# Notebook: Antibody Fv Mutations Against Ribosomal Protein eL20

## The starting design

The target was the large ribosomal subunit protein eL20, possibly only one domain of it. The binder was an antibody Fv, a paired heavy and light variable domain. Binder residues carry the prefix H: or L:, target residues carry none, and numbering runs sequentially along each chain as shown.

Target sequence: MKAYRASGTFRSGKRDQPFTLDLVAEDDTDAENRVFSNFGSRHGTPRRFVRIESLETINPSKSTAPVVVAHFRGSATSEEE

Starting binder, heavy then light chain: VH: QVQLVQSGAEVKKPGSSVKVSCKASGGPIPFRNASWVRQAPGQGLEWMGWIGFHIGEPNYAQKFQGRVIITADESSNTAYMELNSLKSEDTAVYYCAKLLLIIWLDGGVKKKELKIIWGQGTMVTVSS VL: DIVLTQTPLSLPVSLGDQASISCRSSQSLLHSKGSTYFHWYLQKPGQSPKLLIYKVSNRSSGVPDRFSGSGSGTDFTLKISRVEAEDLGVYFCSQFGRGPSSTFGAGTKLELK

Backbone model:
Amino acid sequence: MKAYRASGTFRSGKRDQPFTLDLVAEDDTDAENRVFSNFGSRHGTPRRFVRIESLETINPSKSTAPVVVAHFRGSATSEEE
Amino acid sequence: QVQLVQSGAEVKKPGSSVKVSCKASGGPIPFRNASWVRQAPGQGLEWMGWIGFHIGEPNYAQKFQGRVIITADESSNTAYMELNSLKSEDTAVYYCAKLLLIIWLDGGVKKKELKIIWGQGTMVTVSS
Amino acid sequence: DIVLTQTPLSLPVSLGDQASISCRSSQSLLHSKGSTYFHWYLQKPGQSPKLLIYKVSNRSSGVPDRFSGSGSGTDFTLKISRVEAEDLGVYFCSQFGRGPSSTFGAGTKLELK
């Protein structure tokens, strides 16, 4: 599992809005699929209106996103809490 | 719309150094990578090196190893290329470029498009 | 380093002609994951290069369908089915593989006879 940072635009009404999203995925294909699913469920945006314009692996320590923090730090500390 | 704006033309003496800047603006997407390419008058394109901003370590063409320094400042969306120990054959237009991979769904099918955005170029003239 | 050899270096044409430009790589560009990072650019006088064809055969947005790219491994071809005045300029092939480096061919000048 790797940390990814995705950026791009999504349609909100008649306007395109920017996004940046940190997520956990196994590979590039999985990361792409998770980005599209995120917008369908969270923003109510049909997946066809989402454009990914950047997708990169990142150092997990450079993310404050709850899902990234929980995955990479939860694994390291889960037994002690 | 993303644009790459480079610093202005420079005239340099042999043995000196030049530092060219390349600033990304006009879009919501951070400047995540930069390539530097040069073109001597009447000649072809020559790749100099590349940096990924979050990776931090540049990769240089062998010809320029030891003379070129490519850096990036993510906070200012600016990439830099410094070329040292200039010679007359270093007279060229210097370009920065950014790769952009766009991914979307069309009828449920994933589509991908590569775009490359080029700066306007910076003329560097090395003459005695 | 990978060397790209373009032929011809100069291609005089009449408008409406079919044009063909070849590029040969010193090493196979076929990657283990099946991707081939081979591209074509057009540069007009006084302008930055513009991406024309990426990954062998994909036309960049806004590129007319009279442009086609083909090839595999070490041999790649750009074809223009009917040359128009806006197609004149210098064409470059390029490789950008999984390694740290990229290279360009020397260029092919497409010019009127």

The heavy chain supplied the main contacts. In its first loop (CDR-H1), H:Pro28 lay against Pro18 and H:Ile29 against Glu53, while H:Arg32 contacted Glu56 and hydrogen-bonded to Ser7 despite the like charge of nearby Arg5. In the long third loop (CDR-H3), H:Ile102 rested on Glu53, H:Ile103 on Glu32, Phe36 and Ile52, H:Trp104 on Arg51, and H:Leu105 on Phe36 and Arg47. H:Lys110 and H:Lys112 formed salt bridges with Glu32.

Everything below is computed: a structure prediction model's view of the interface, not a laboratory assay, settled each outcome. Each trial was compared with the incumbent, the best design so far.

## Trial 1: H:p.His54Asn and H:p.Ile103Tyr

H:His54, in CDR-H2, only grazed the target around Glu56 to Ile58 and Lys62. H:Ile103 sat against Glu32, Phe36 and Ile52, with a backbone-to-backbone hydrogen bond to Ile52.

Introducing the two mutations into the binder was predicted to decrease its affinity for the target greatly, and the incumbent stayed. The model could not place the new binder reliably, so no contacts could be read and the cause stays open.

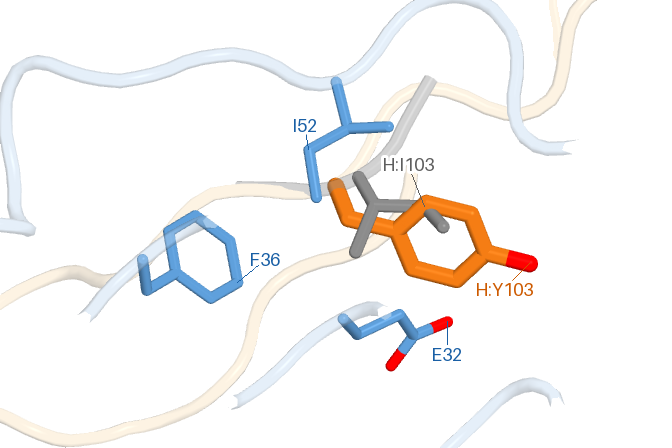
H:p.Ile103Tyr near Glu32, Phe36 and Ile52, with the old side chain in gray, the new one in orange and the target's residues in blue. The close-ups each come from a single predicted structure, whose polar contacts are dashed; the text goes by what most predictions agree on, which may be fewer bonds.

## Trial 2: H:p.Ile102Val and H:p.Leu105Pro

H:Ile102 contacted Glu53; H:Leu105 contacted Phe36 and Arg47.

Per the model, this pair probably impairs recognition of the target severely, so the incumbent was kept. Again there was no dependable pose to inspect. Proline restricts the backbone and may have disturbed the loop, but the trial did not separate it from the valine.

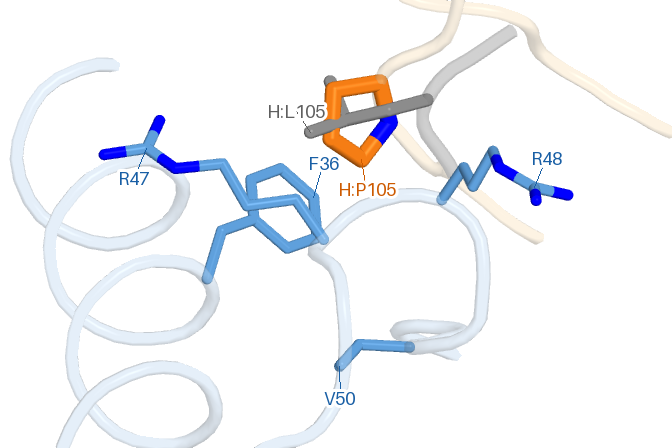
H:p.Leu105Pro with Phe36, Arg47, Arg48 and Val50 of the target.

## Trial 3: H:p.His54Asn, H:p.Leu100Asn and H:p.Ile102Val

H:His54 made only marginal contacts, H:Leu100 just reached Glu53, and H:Ile102 lay on Glu53.

Versus the running best, the triple mutant was predicted to bind better, and all three mutations were carried forward. H:Asn54 now hydrogen-bonded to Glu56 and rested on Ile58, whereas residues 100 and 102 kept much the same contacts. The small polar side chain at 54 may suit this mixed surface, though the trial cannot assign it the gain.

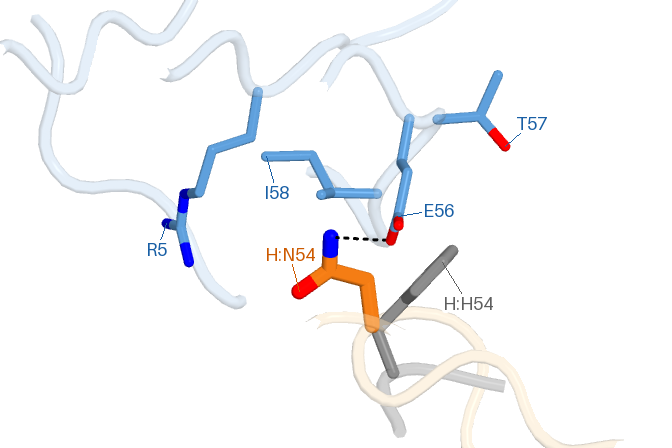
H:p.His54Asn beside Arg5, Glu56, Thr57 and Ile58.

## Trial 4: H:p.Val102Tyr and H:p.Leu105Met

H:Val102 contacted Glu53, and H:Leu105 contacted Phe36 and Arg47.

Annotation for the binder: the pair was predicted to make it bind the target worse, and neither mutation was kept. Both new side chains touched the same residues as before, so local contacts do not explain the drop. Elsewhere, H:Asn54 lost its hydrogen bond to Glu56, which may have contributed.

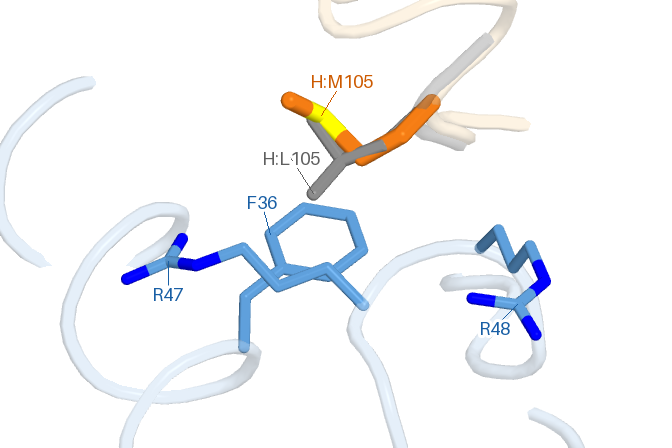
H:p.Leu105Met with target residues Phe36, Arg47 and Arg48.

## Trial 5: H:p.Ile29Ser, H:p.Val102Phe and H:p.Trp104Ala

H:Ile29 lay against Gly8 and Glu53, H:Val102 against Glu53, and H:Trp104 against Arg51.

In the model's prediction, these mutations rendered the binder less sticky toward the target; the incumbent stood. H:Phe102 reached Arg51 as well as Glu53, but H:Ser29 had no stable contact and H:Ala104 offered only marginal ones. The pose also moved. Lost side-chain bulk at 29 and 104 is a plausible reason.

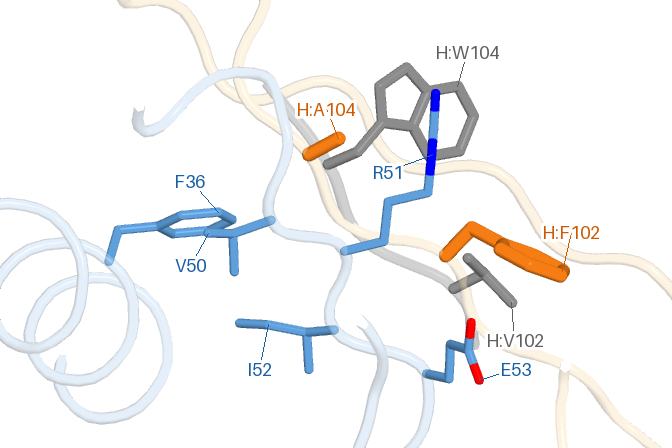
H:p.Val102Phe and H:p.Trp104Ala near Phe36, Val50, Arg51, Ile52 and Glu53.

## Trial 6: H:p.Asn54Pro and L:p.Arg98Lys

H:Asn54 hydrogen-bonded to Glu56 and touched Ile58. L:Arg98, in the light chain's third loop, formed a salt bridge with Asp28.

Introducing this pair into the binder was predicted to decrease its affinity for the target, so the incumbent remained. H:Pro54 rested on Thr57 without the hydrogen bond, and L:Lys98 found no lasting partner despite keeping the positive charge. Loss of both polar contacts probably mattered, in unknown proportion.

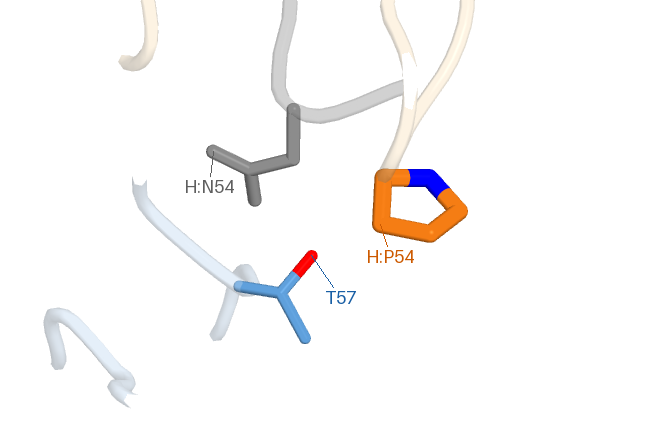
H:p.Asn54Pro near Thr57, with the old binder laid onto the new pose.

## Trial 7: H:p.Ile29Val and H:p.Lys110Leu

H:Ile29 contacted Gly8 and Glu53; H:Lys110 formed a salt bridge with Glu32.

Per the model, the pair probably leaves recognition of the target intact. With no clear gain, neither mutation was adopted. H:Val29 kept its predecessor's contacts, while H:Leu110 exchanged the salt bridge for contact with Phe36. That hydrophobic contact may have offset the lost charge pairing.

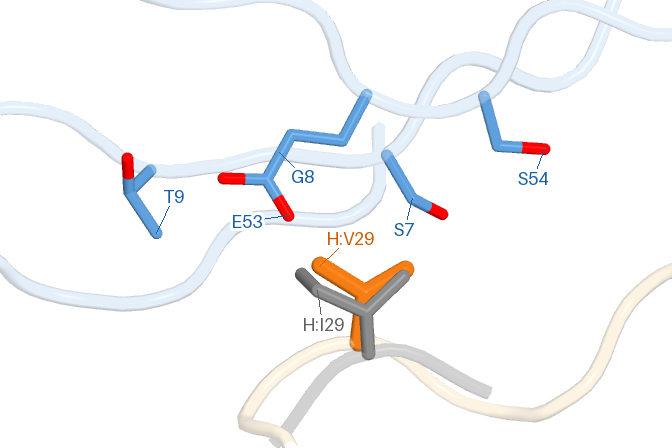
H:p.Ile29Val with Ser7, Gly8, Thr9, Glu53 and Ser54.

## Trial 8: H:p.Asn33Arg and H:p.Trp104Asp

H:Asn33 had no stable target contact, and H:Trp104 lay against Arg51.

Versus the running best, the double mutant was predicted to bind worse and was dropped. H:Arg33 still had no lasting contact. H:Asp104 stayed against Arg51 and gained a salt bridge with it, so the new charge pairing evidently did not rescue the design; the lost aromatic bulk may have cost more.

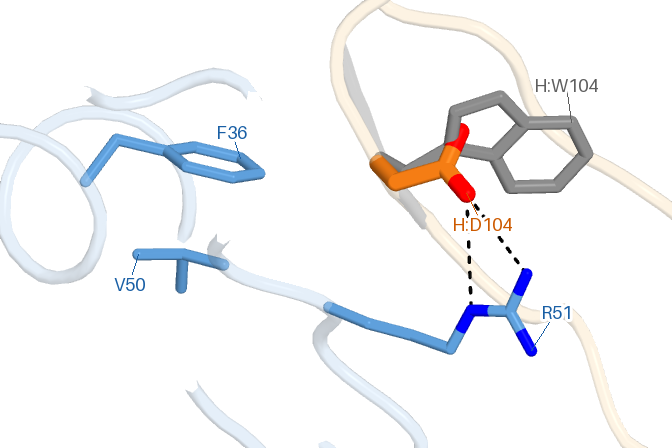
H:p.Trp104Asp beside Phe36, Val50 and Arg51.

## Trial 9: H:p.Leu105Phe and L:p.Tyr37Asn

H:Leu105 contacted Phe36 and Arg47, while L:Tyr37 made no stable target contact.

Annotation for the binder: the pair was predicted to make it bind the target better, and both mutations joined the incumbent. H:Phe105 met the same two residues, and L:Asn37 remained without contact. A larger aromatic side chain may fill the space beside Phe36 and Arg47 better than leucine.

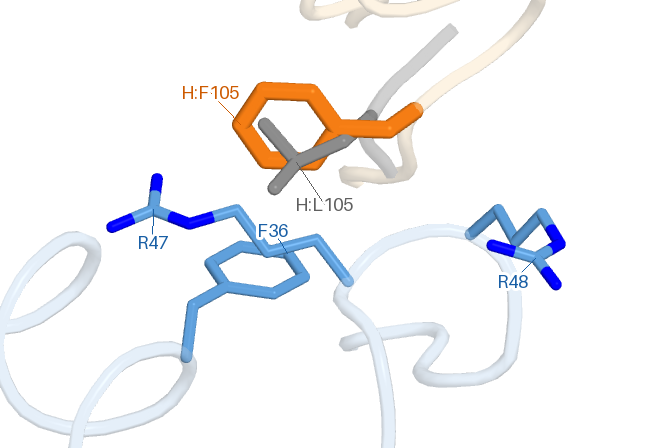
H:p.Leu105Phe with Phe36, Arg47 and Arg48.

## Trial 10: H:p.Ile29Glu and H:p.Asn33Gly

H:Ile29 now only skimmed Glu53, and H:Asn33 only skimmed Glu56.

The prediction was that these mutations rendered the binder much less sticky toward the target, and they were discarded. H:Glu29 came close to Glu56, H:Gly33 had no stable contact, and the pose shifted, costing H:Arg32 its contacts with Arg5, Ser7 and Glu56. Repulsion between like negative charges is a likely factor.

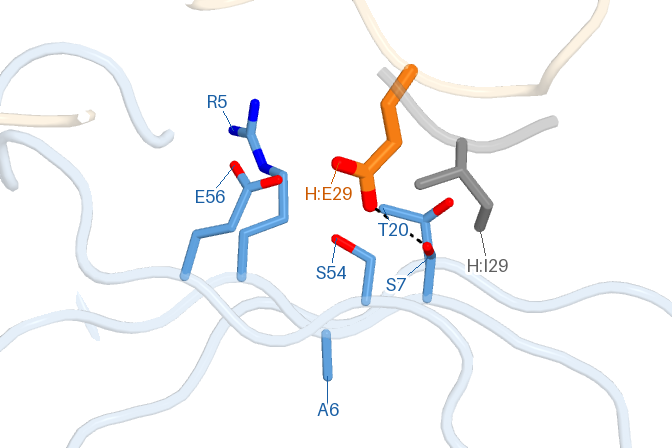
H:p.Ile29Glu near Arg5, Ala6, Ser7, Thr20, Ser54 and Glu56, with the old binder laid onto the new pose.

## Trial 11: H:p.Phe105Tyr and L:p.Gly97Asp

H:Phe105 lay against Phe36 and Arg47; L:Gly97 had no stable contact.

Introducing this pair into the binder was predicted to increase its affinity for the target, and both mutations were carried forward. H:Tyr105 kept the aromatic contacts and added a hydrogen bond to Arg47, a reasonable source of the gain. L:Asp97 still touched nothing steadily.

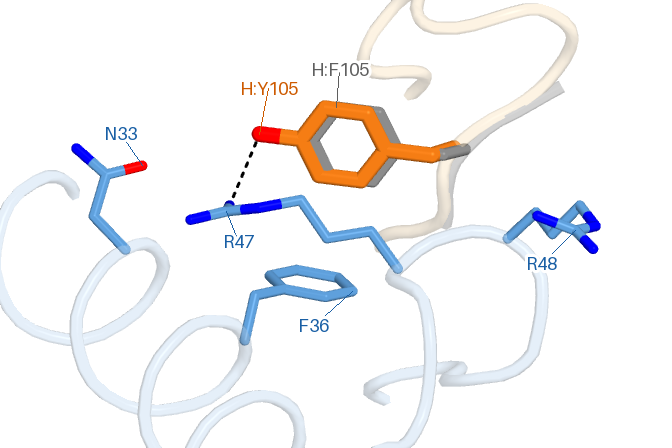
H:p.Phe105Tyr with Asn33, Phe36, Arg47 and Arg48.

## Trial 12: H:p.Leu101Lys and H:p.Ile103Tyr

H:Leu101 made faint contacts from Glu32 to Ser54. H:Ile103 rested on Glu32, Phe36 and Ile52, with its backbone hydrogen-bonded to that of Ile52.

Per the model, the pair probably leaves recognition of the target intact, and the incumbent was retained. H:Lys101 gained a salt bridge with Asp28, and H:Tyr103 kept the old contacts while adding Leu55. H:Lys112, however, lost its salt bridge with Glu32, so gains and losses may have cancelled.

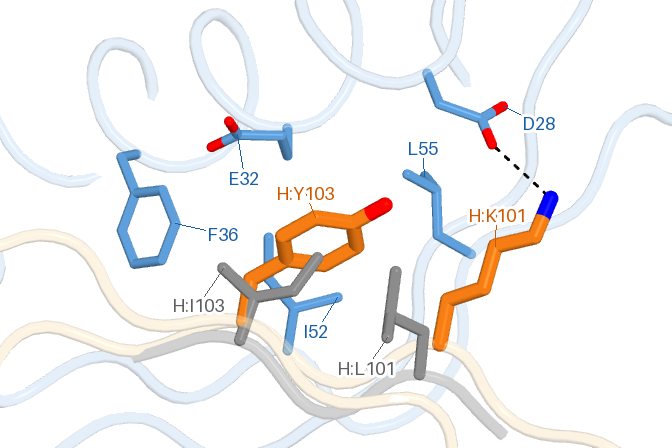
H:p.Ile103Tyr and H:p.Leu101Lys near Asp28, Glu32, Phe36, Ile52 and Leu55.

## Trial 13: H:p.Ile29Arg and H:p.Asn54Gln

H:Ile29 touched Ser7, Gly8 and Glu53. H:Asn54 lay on Ile58, hydrogen-bonded to Arg5, and shared a backbone-to-backbone hydrogen bond with Asn59.

Versus the running best, the double mutant was predicted to bind far worse and was rejected. H:Arg29 had no stable contact and H:Gln54 merely brushed Thr57. Longer side chains may fit poorly at these sites, though their effects were not separated.

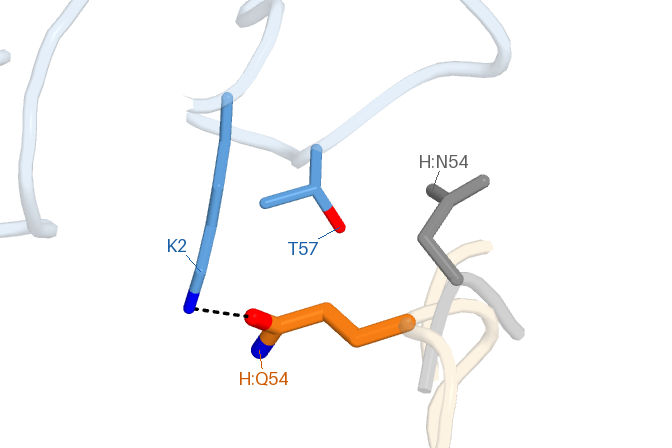
H:p.Asn54Gln near Lys2 and Thr57, with the old binder laid onto the new pose.

## Trial 14: H:p.Lys110Leu, H:p.Lys112Arg and L:p.Arg98Glu

H:Lys110 paired with Glu32 and hydrogen-bonded to Asn33, H:Lys112 also paired with Glu32, and L:Arg98 formed salt bridges with Asp28 and Glu56.

Annotation for the binder: the triple was predicted to make it bind the target worse, leaving the incumbent in place. H:Leu110 moved onto Phe36, H:Arg112 preserved its salt bridge, and L:Glu98 lost all stable contact. Reversing the charge at L:98, opposite acidic residues, is a likely contributor.

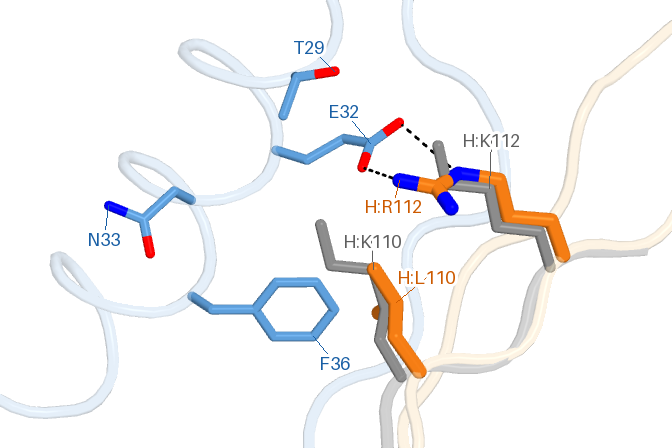
H:p.Lys110Leu and H:p.Lys112Arg with Thr29, Glu32, Asn33 and Phe36.

## Trial 15: H:p.Arg32Leu and H:p.Ile103Leu

H:Arg32 contacted Arg5 and Glu56 and hydrogen-bonded to Ser7. H:Ile103 held its place against Glu32, Phe36 and Ile52.

The model expected these mutations to render the binder less sticky toward the target, and neither was kept. H:Leu103 preserved every listed contact of the isoleucine, but H:Leu32 only grazed Glu56 and Ile58. Loss of the arginine's polar contacts is the more visible explanation.

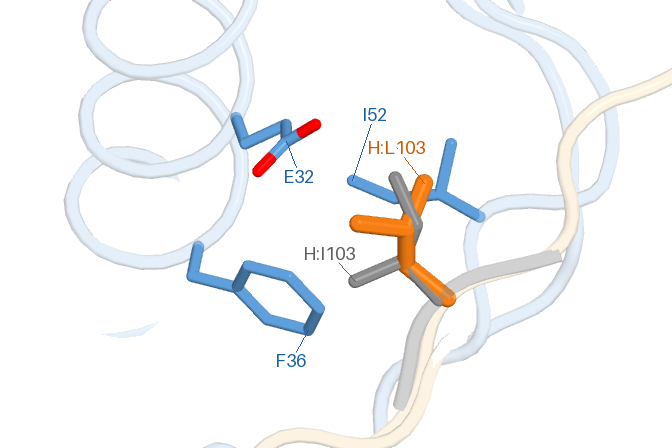
H:p.Ile103Leu beside Glu32, Phe36 and Ile52.

## Trial 16: H:p.Ile29Val and H:p.Gly56Asp

H:Ile29 contacted Ser7, Gly8 and Glu53, while H:Gly56 had no stable contact.

Introducing this pair into the binder was predicted to increase its affinity for the target, and both mutations entered the incumbent. H:Val29 retained only Glu53, but H:Asp56 gained a hydrogen bond to Asn59. That new polar contact may have helped, although the two mutations were not tested apart.

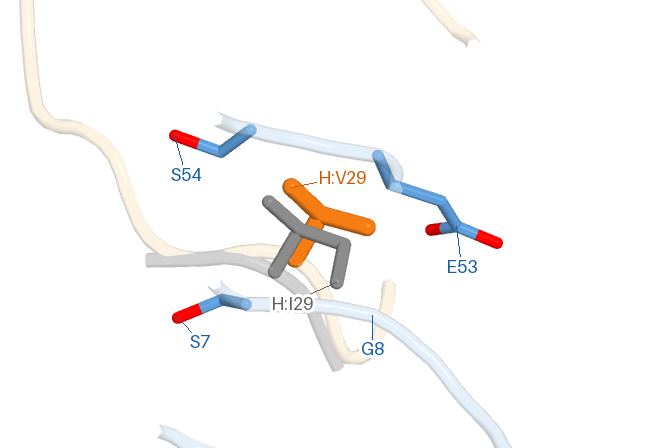
H:p.Ile29Val with Ser7, Gly8, Glu53 and Ser54.

## The final design

The design from Trial 16 was the overall best, predicted to bind far better than the starting binder.

Final binder, heavy then light chain: VH: QVQLVQSGAEVKKPGSSVKVSCKASGGPVPFRNASWVRQAPGQGLEWMGWIGFNIDEPNYAQKFQGRVIITADESSNTAYMELNSLKSEDTAVYYCAKLNLVIWYDGGVKKKELKIIWGQGTMVTVSS VL: DIVLTQTPLSLPVSLGDQASISCRSSQSLLHSKGSTNFHWYLQKPGQSPKLLIYKVSNRSSGVPDRFSGSGSGTDFTLKISRVEAEDLGVYFCSQFDRGPSSTFGAGTKLELK

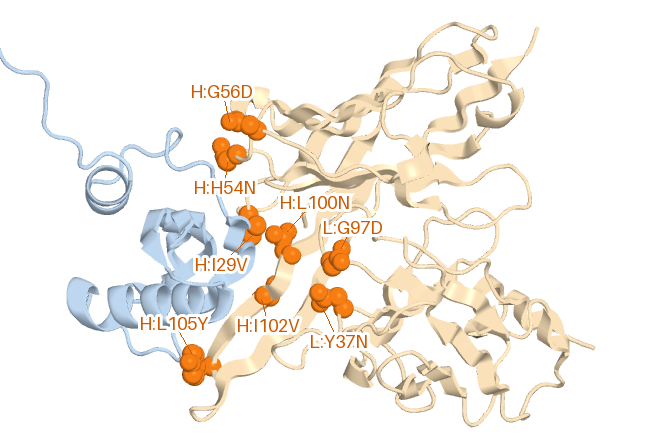
The whole final complex, with the target in pale blue, the binder in pale orange and the side chains that differ from the start as orange spheres.

## What this target wants from a binder

The predictions favor an aromatic side chain at H:105, over Phe36 and Arg47. Phenylalanine and then tyrosine each arrived in an improved pair, while methionine and proline appeared in weaker combinations. Tyrosine also offers a hydrogen bond to Arg47. At H:104, tryptophan against Arg51 looks worth keeping, since alanine and aspartate both came with losses.

The acidic residues favor positive partners: H:Lys110 and H:Lys112 for Glu32, and L:Arg98 for Glu56. Lysine and glutamate at L:98 both accompanied losses. H:110 is less strict, because leucine was tolerated in one pair but appeared in a losing triple. H:Arg32 seems valuable for its polar contacts, including Ser7.

At H:29, a compact hydrophobic residue is the safer choice: valine was neutral in one pair and present in a better one, whereas serine, glutamate and arginine all accompanied losses. H:54 appears to suit asparagine better than proline or glutamine, and H:Asp56 is promising beside Asn59. H:Val102 served better than the designs carrying tyrosine or phenylalanine there. H:Ile103 is a sound default against Phe36 and Ile52; tyrosine gave mixed results. Above all, the predictions advise against negative charge facing Glu53 and Glu56, and against trading away bulk at H:104. Because mutations were tested together, most of these preferences remain provisional.